# Side chains at work: a minibinder for a mycobacterial nitroreductase

Our target was the deazaflavin-dependent nitroreductase of the Mycobacteriaceae, and its partner was a two-helix minibinder of 64 residues.

Target sequence: MANSRPRYMDTAAGDFVVKWISRLNTFLYRRGNGTGLGSTIGGIPVALLITTGRKTGQPRTSPLYFLRDGDTVVFAASKGGSDQHPMWYLNLRADPKVKVQIRDETLNLVAREATEDERNLYWPKLVAMYPTYEDYQSWTERKIPLVICEPA

Starting binder: SELDDLIEEGEIAIAMYEHGKEQTIKRYGKDSDKAQERIQIISDLKASAQKAIDALKAEKAAAQ

Predicted structure:
Amino acid sequence: MANSRPRYMDTAAGDFVVKWISRLNTFLYRRGNGTGLGSTIGGIPVALLITTGRKTGQPRTSPLYFLRDGDTVVFAASKGGSDQHPMWYLNLRADPKVKVQIRDETLNLVAREATEDERNLYWPKLVAMYPTYEDYQSWTERKIPLVICEPA
Amino acid sequence: SELDDLIEEGEIAIAMYEHGKEQTIKRYGKDSDKAQERIQIISDLKASAQKAIDALKAEKAAAQ
Repeated sequence: MANSRPRYMDTAAGDFVVKWISRLNTFLYRRGNGTGLGSTIGGIPVALLITTGRKTGQPRTSPLYFLRDGDTVVFAASKGGSDQHPMWYLNLRADPKVKVQIRDETLNLVAREATEDERNLYWPKLVAMYPTYEDYQSWTERKIPLVICEPA
Repeated sequence: SELDDLIEEGEIAIAMYEHGKEQTIKRYGKDSDKAQERIQIISDLKASAQKAIDALKAEKAAAQ
């Protein structure tokens, strides 16, 4: 069963590391204006997704792997294979206006969940970029949503 | 300070990456293709984290 397969980190350790990576990359990304050490995680480029906190109304920044397809930016709401959605996904469901920083460029975009056809297009590309997404999907019965961010 | 906290928590994260590699070996077997792929992913993440921690430490030292 997908949820019975081992994870490479237990849930508590994984949550700690993910939180630390998020804070670290946001800190470094801002210092380097999207270049240098904060621009990648594990050698894979990241973007900063900026959502409006649904409880606080405050901007929330999440460093995420991304795909760029023309004017579209795609994210996977994987939360490391957790059964729960990441907070940024819940935030953009409540207010779909987001900012996305890629390197020194900041885009004002509107987020929505990918259609099934869009998921069939982009999921294999995300897995090719970061194969661990396949494990994340196997660790949960939640179908990991893809988020499409595009110009209004 | 945020810099101090990031460095300290980073050392803990490094230890957690090493533990994750050990758990991967235990669960999949060291020689399995799956274990080898996951260990490499964890090692790349650890190397990136260590490089960032070293840069933060250097910045802290230069500011003193």

The site lay mostly along a target helix presenting F16, W20, L24 and F27, with the positive charges of R23 and R31 nearby. It also took in the stretch from S4 to Y8 and a helical patch bearing D135 and W139.

Every structure and effect you will meet here was computed, so treat them as plausible but untested predictions. A script chose the mutations, and each variant was compared with the best design so far, which we will call the reference.

## R27V

We began on the first helix, where binder R27 only grazed target R7. With valine in its place, predicted affinity increased, and the variant became the reference.

The valine rested against target P6 and Y8. Binder Q23 also reached Y8, while binder E37 and R38 met target P131. A compact, nonpolar side chain probably suited the proline and tyrosine rings better than a long cation near another arginine.

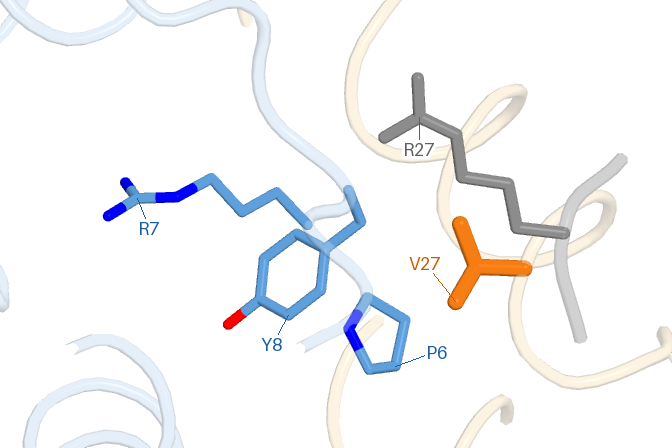
R27V beside target P6, R7 and Y8, with the old side chain gray, the new one orange and target residues blue. Here and below, any dashes link polar atoms that lie close in one sampled model; the text counts only contacts that most of the models share.

## A15P and A49D

Binder A15 had no lasting contact with the target, while A49, on the second helix, lay against target W20. The pair of mutations was favored by the calculation, and both were carried forward.

The proline made no steady contact either, and the aspartate still touched W20. The changes came elsewhere: binder A13 gained target F16, I14 gained W20, and Y28 formed a hydrogen bond to target W139, although binder M16, Y17 and E37 each lost a contact. Proline can bend a helix, so the binder may have settled differently, but neither mutation could be credited alone.

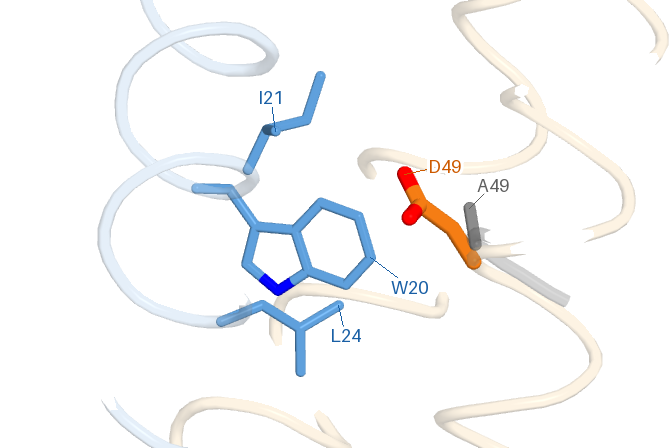
A49D with target W20, I21 and L24.

## L6I

Binder L6 nestled among target R23, L24 and F27 and had a backbone hydrogen bond to W20. Isoleucine left predicted affinity essentially unchanged, so the reference stood.

The new residue kept the hydrogen bond and the contacts with L24 and F27, though not R23, and a few packing contacts appeared elsewhere. Apparently either branched hydrocarbon could serve here.

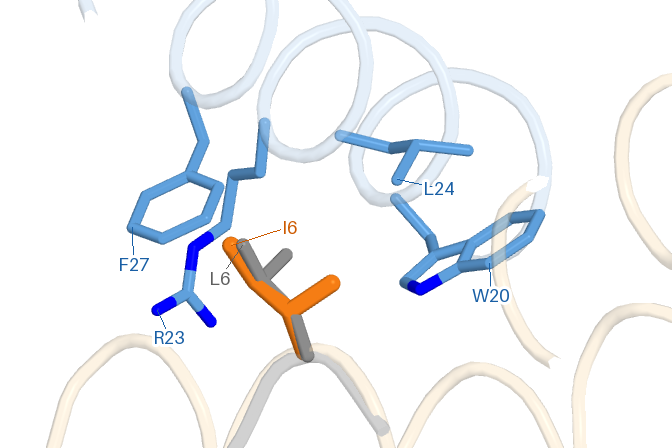
L6I among target W20, R23, L24 and F27.

## L6E, G20W and Q23E

Next, that same leucine changed together with binder G20, which skimmed target Y8, and Q23, which leaned on it. This variant was a far poorer predicted binder.

No reliable bound arrangement emerged, so there were no contacts to read. A charge in a greasy patch, a bulky ring replacing glycine, or a new charge beside Y8 could each have been responsible.

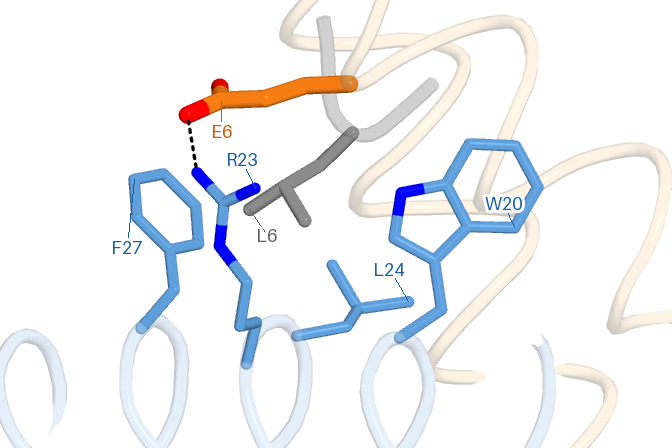
L6E with target W20, R23, L24 and F27.

## I53L

Binder I53 pressed on target W20 from the second helix. Moving its branch point to make leucine was predicted to diminish binding, and isoleucine stayed.

The leucine had no stable contact with the target. Binder A52 gained target L24, but binder V27 lost P6 and L56 lost L28. Shape probably mattered here, since the two side chains are equally large and similarly hydrophobic.

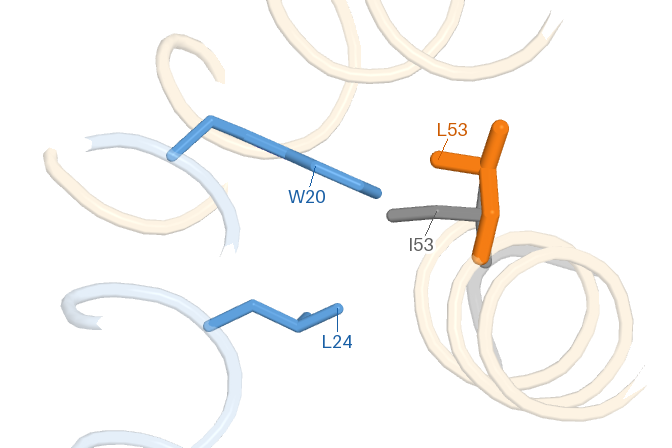
I53L near target W20 and L24.

## K34F and R38Y

Binder K34 and R38 each formed a salt bridge with target D135. When both became aromatic, predicted affinity decreased sharply.

The complex could no longer be modelled with confidence. Neither ring could supply a positive charge to D135, which was a likely cause, although the two mutations could not be separated.

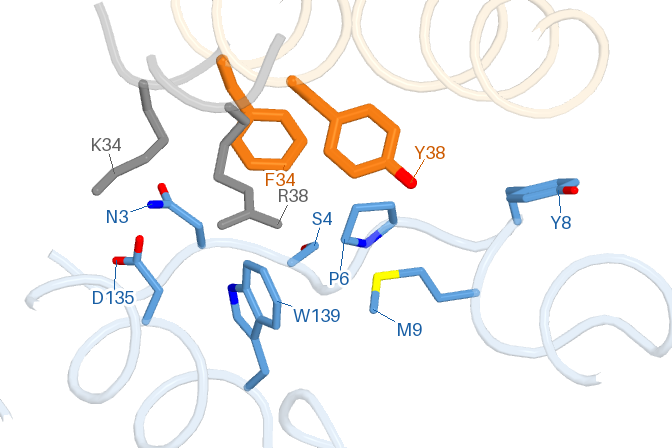
R38Y and K34F with target residues including Y8, D135 and W139.

## L3F, E9H and D49E

Binder L3 touched target F27, E9 lay on target F16 while pairing with R23, and D49 touched target W20. The predicted effect of changing all three was negative.

The phenylalanine kept F27. The histidine contacted F16 and W20, with a hydrogen bond to R23 replacing the salt bridge, and the glutamate kept W20 and added a hydrogen bond to target N25. Binder E37 and R38 reached target P131, while V27 lost P6. Notice that new contacts did not guarantee a gain. Giving up the charge pair may have outweighed them.

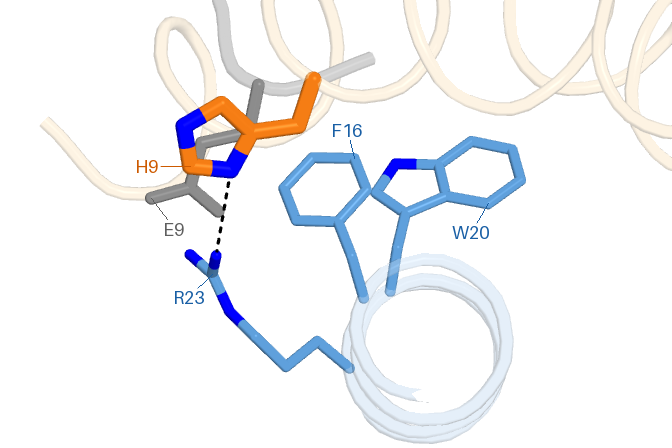
E9H beside target F16, W20 and R23.

## E9R

Here binder E9, with its F16 contact and its salt bridge to target R23, changed alone. Reversing its charge was disfavored by the calculation.

The arginine lay across target F16 and W20 but put a positive charge close to R23. Binder D5 took up a salt bridge with R23, evidently without making good the loss. Together with the histidine variant, this suggested that position 9 preferred an acid.

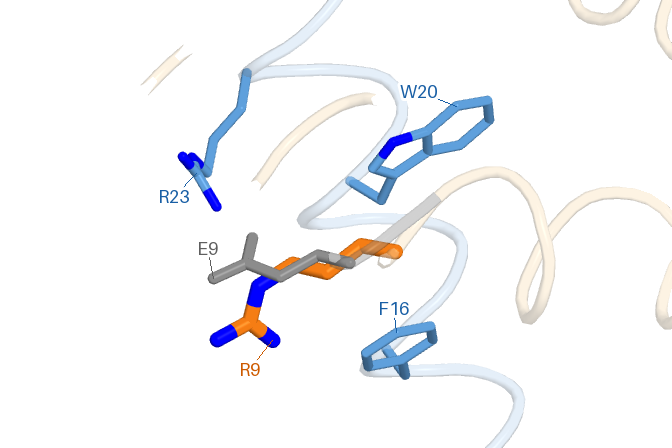
E9R with target F16, W20 and R23.

## H19I and Y28F

Binder H19 sat against target Y8, and the hydroxyl-bearing Y28 made a hydrogen bond to target W139. Making both nonpolar gave a poorer predicted binder.

The isoleucine still met Y8, but the phenylalanine merely brushed W139. Removing the hydroxyl, and the hydrogen bond with it, seemed the simplest explanation, though H19I may have contributed.

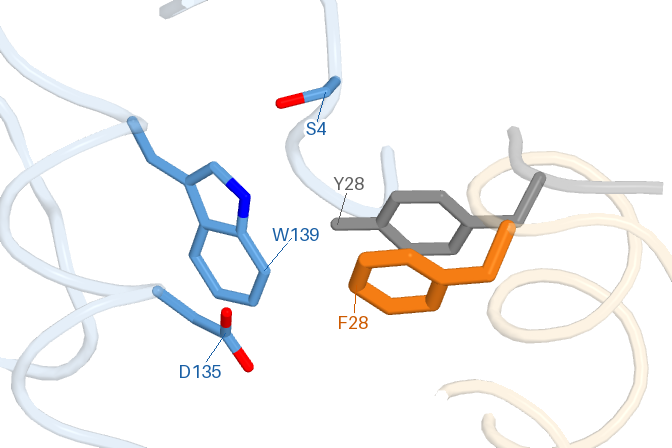
Y28F near target S4, D135 and W139.

## R38M and A63E

Binder R38 was paired with target D135, whereas A63, near the chain's end, had no persistent contact. These mutations were predicted to diminish binding severely.

The model found no convincing placement for the binder. Methionine offers length without charge, so as in the aromatic variant, a cation facing D135 had gone. That pointed toward R38M, without clearing A63E.

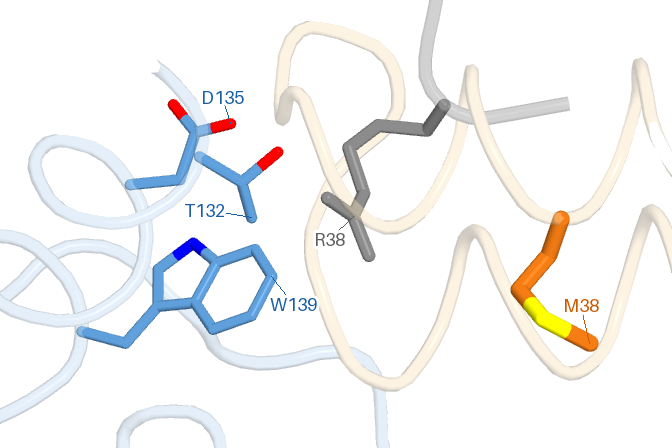
R38M laid onto the reference pose, with target T132, D135 and W139.

## Q23F and E59W

Binder Q23 rested on target Y8, and E59 formed a salt bridge with target R31. With aromatic residues at both positions, predicted affinity decreased.

The phenylalanine spread over target P6, R7, Y8 and T11, and the tryptophan covered L28 and R31. However, the salt bridge disappeared, as did binder Y28's hydrogen bond to W139 and V27's contact with P6. The extra packing, here and elsewhere, apparently did not repay those losses.

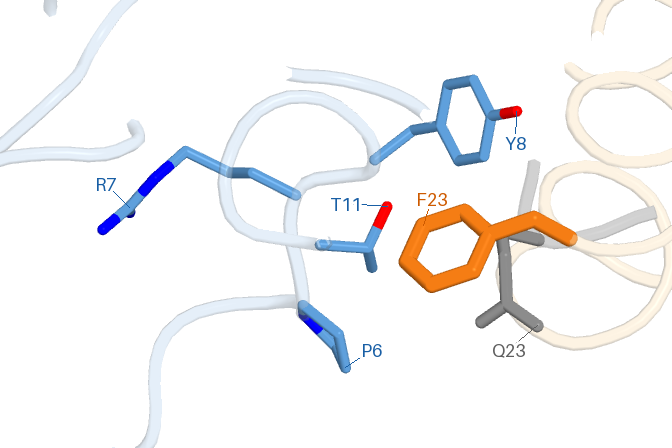
Q23F with target P6, R7, Y8 and T11.

## L6E

We returned to binder L6, in its niche of target W20, R23, L24 and F27, and this time glutamate came alone. The predicted effect was strongly negative.

Again there was no trustworthy pose. Even with R23 nearby, a carboxylate probably could not shed its water to sit against L24 and F27. This mutation was enough to account for the earlier triple variant's result, leaving G20W and Q23E unjudged.

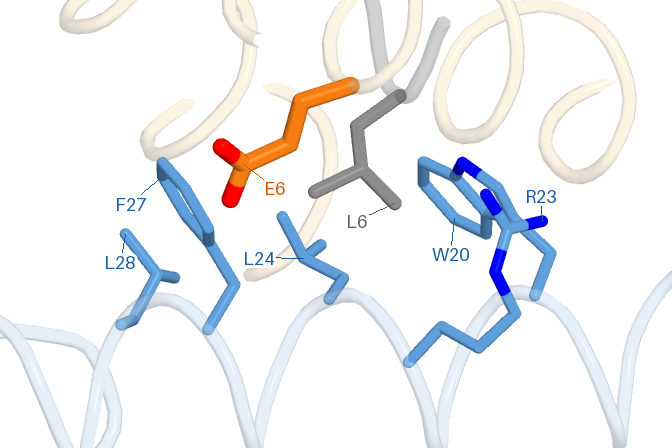
L6E laid onto the reference pose, with target W20, R23, L24, F27 and L28.

## V27K and R38K

Binder V27 now lay against target S4 and P6, and R38 still paired with target D135. Lysine at both positions was disfavored by the calculation.

Binder K38 preserved the salt bridge. K27 touched S4 and hydrogen-bonded to its backbone but let go of P6, and binder Y28 lost its bond to W139. A long cation at position 27 again looked a poor match, although R38K could have shared the cost.

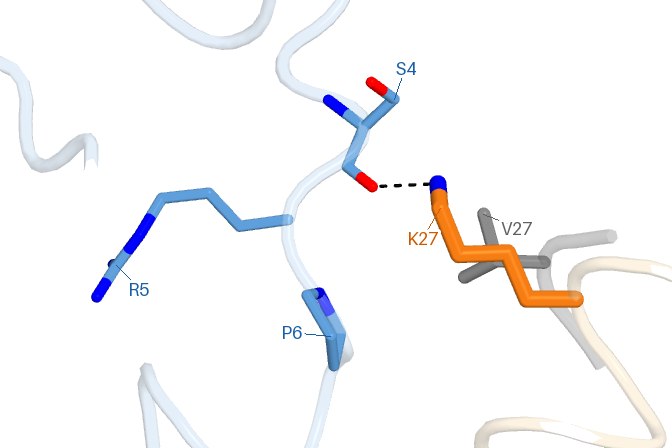
V27K beside target S4, R5 and P6.

## I12T, G20A and Q23D

Binder I12 contacted target F16, G20 scarcely reached target Y8, and Q23 lay against that tyrosine. Together, the mutations were predicted to boost binding, and all three entered the reference.

The threonine kept F16, and the alanine's methyl group settled on Y8. The aspartate fitted against target P6, R7 and Y8, forming hydrogen bonds to the backbone of R7 and Y8. A short carboxylate is well suited to accepting bonds from backbone amides, and alanine stabilizes helices better than glycine. Both were plausible contributions, but none of the mutations was tested alone.

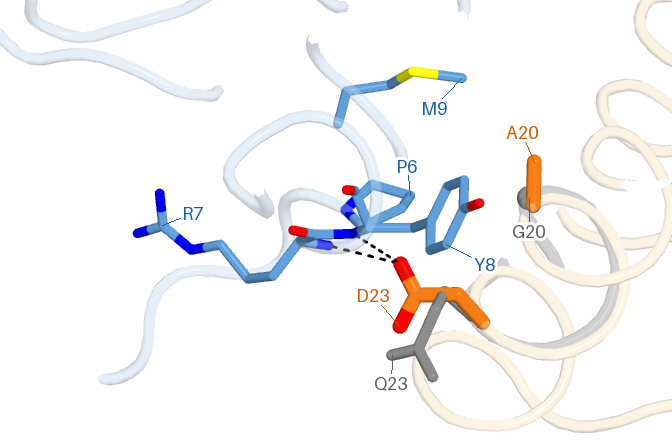
Q23D and G20A with target P6, R7, Y8 and M9.

## E9I, D23E and A52L

Binder E9 held target F16 and R23, D23 gripped the target from P6 to Y8, and A52 made glancing contact with target L28. The calculation strongly disfavored this combination.

No dependable complex was predicted. Isoleucine could not pair with R23, the longer glutamate may have overshot the backbone, and leucine may have crowded L28. Their shares remained unknown.

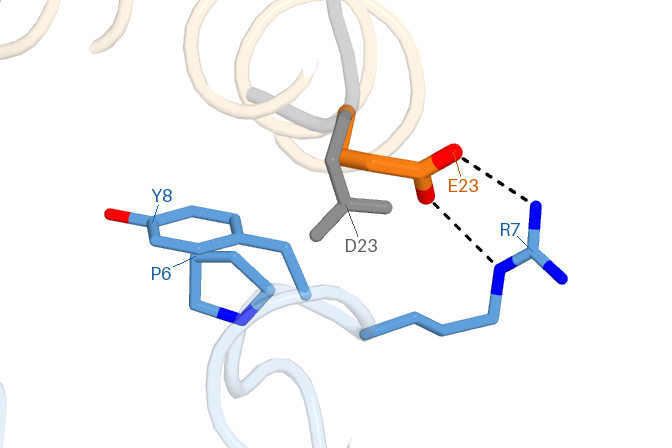
D23E beside target P6, R7 and Y8.

## E2D and V27E

Binder E2 touched target F27, while binder V27 lay along target S4, R5 and P6. Predicted affinity decreased with these mutations, and the reference was kept.

The shorter aspartate lost its hold on F27, and the glutamate only grazed S4 and R7. Binder H19 also lost Y8, and D23 lost P6 and its backbone bond to R7. Despite the nearby arginines, an acid seemed a poor substitute for valine, though E2D may also have mattered.

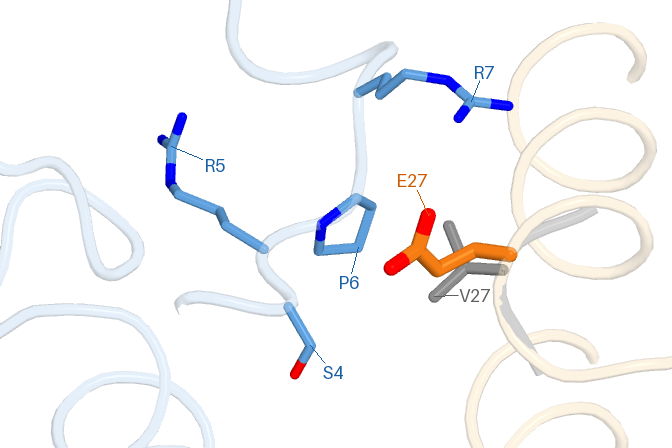
V27E with target S4, R5, P6 and R7.

## The resulting design

The best design overall came from the I12T, G20A and Q23D variant, which also carried R27V, A15P and A49D. It was a far better predicted binder than the start, with a confidently modelled interface.

Final binder: SELDDLIEEGETAIPMYEHAKEDTIKVYGKDSDKAQERIQIISDLKASDQKAIDALKAEKAAAQ

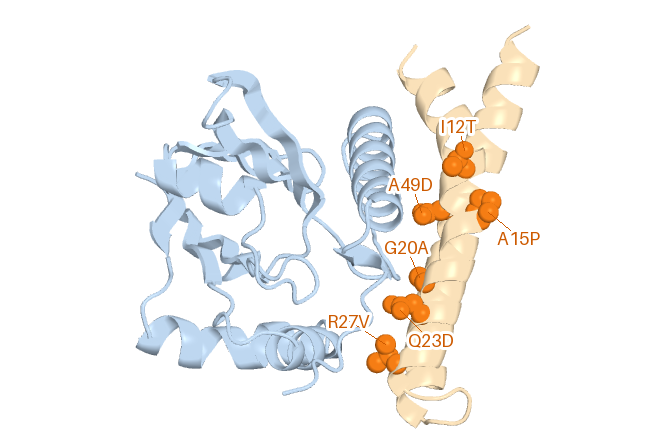
The final complex, with the target pale blue, the binder pale orange and side chains that differ from the start as orange spheres.

## What this target wants

Along the target's long helix, the predictions favored a branched hydrophobic residue at binder position 6, against L24 and F27, and isoleucine at 53, against W20. Binder A13, I14 and D49 also lay on that tryptophan. They favored an acid at binder 9 for target R23 and, less certainly, at 59 for R31.

Near the target's amino terminus, they favored compact side chains: valine at binder 27 and, as part of a combined change, alanine at 20 and aspartate at 23. Grouped mutations also supported tyrosine at binder 28 for target W139, and cations at 34 and 38 near D135, although in the final model only K34 kept that salt bridge and R38 rested on W139.

The predictions argued against an acid at binder 6, a positive charge at 9, leucine at 53 and long charged residues at 27. They also cautioned against trading salt bridges and hydrogen bonds for extra nonpolar bulk.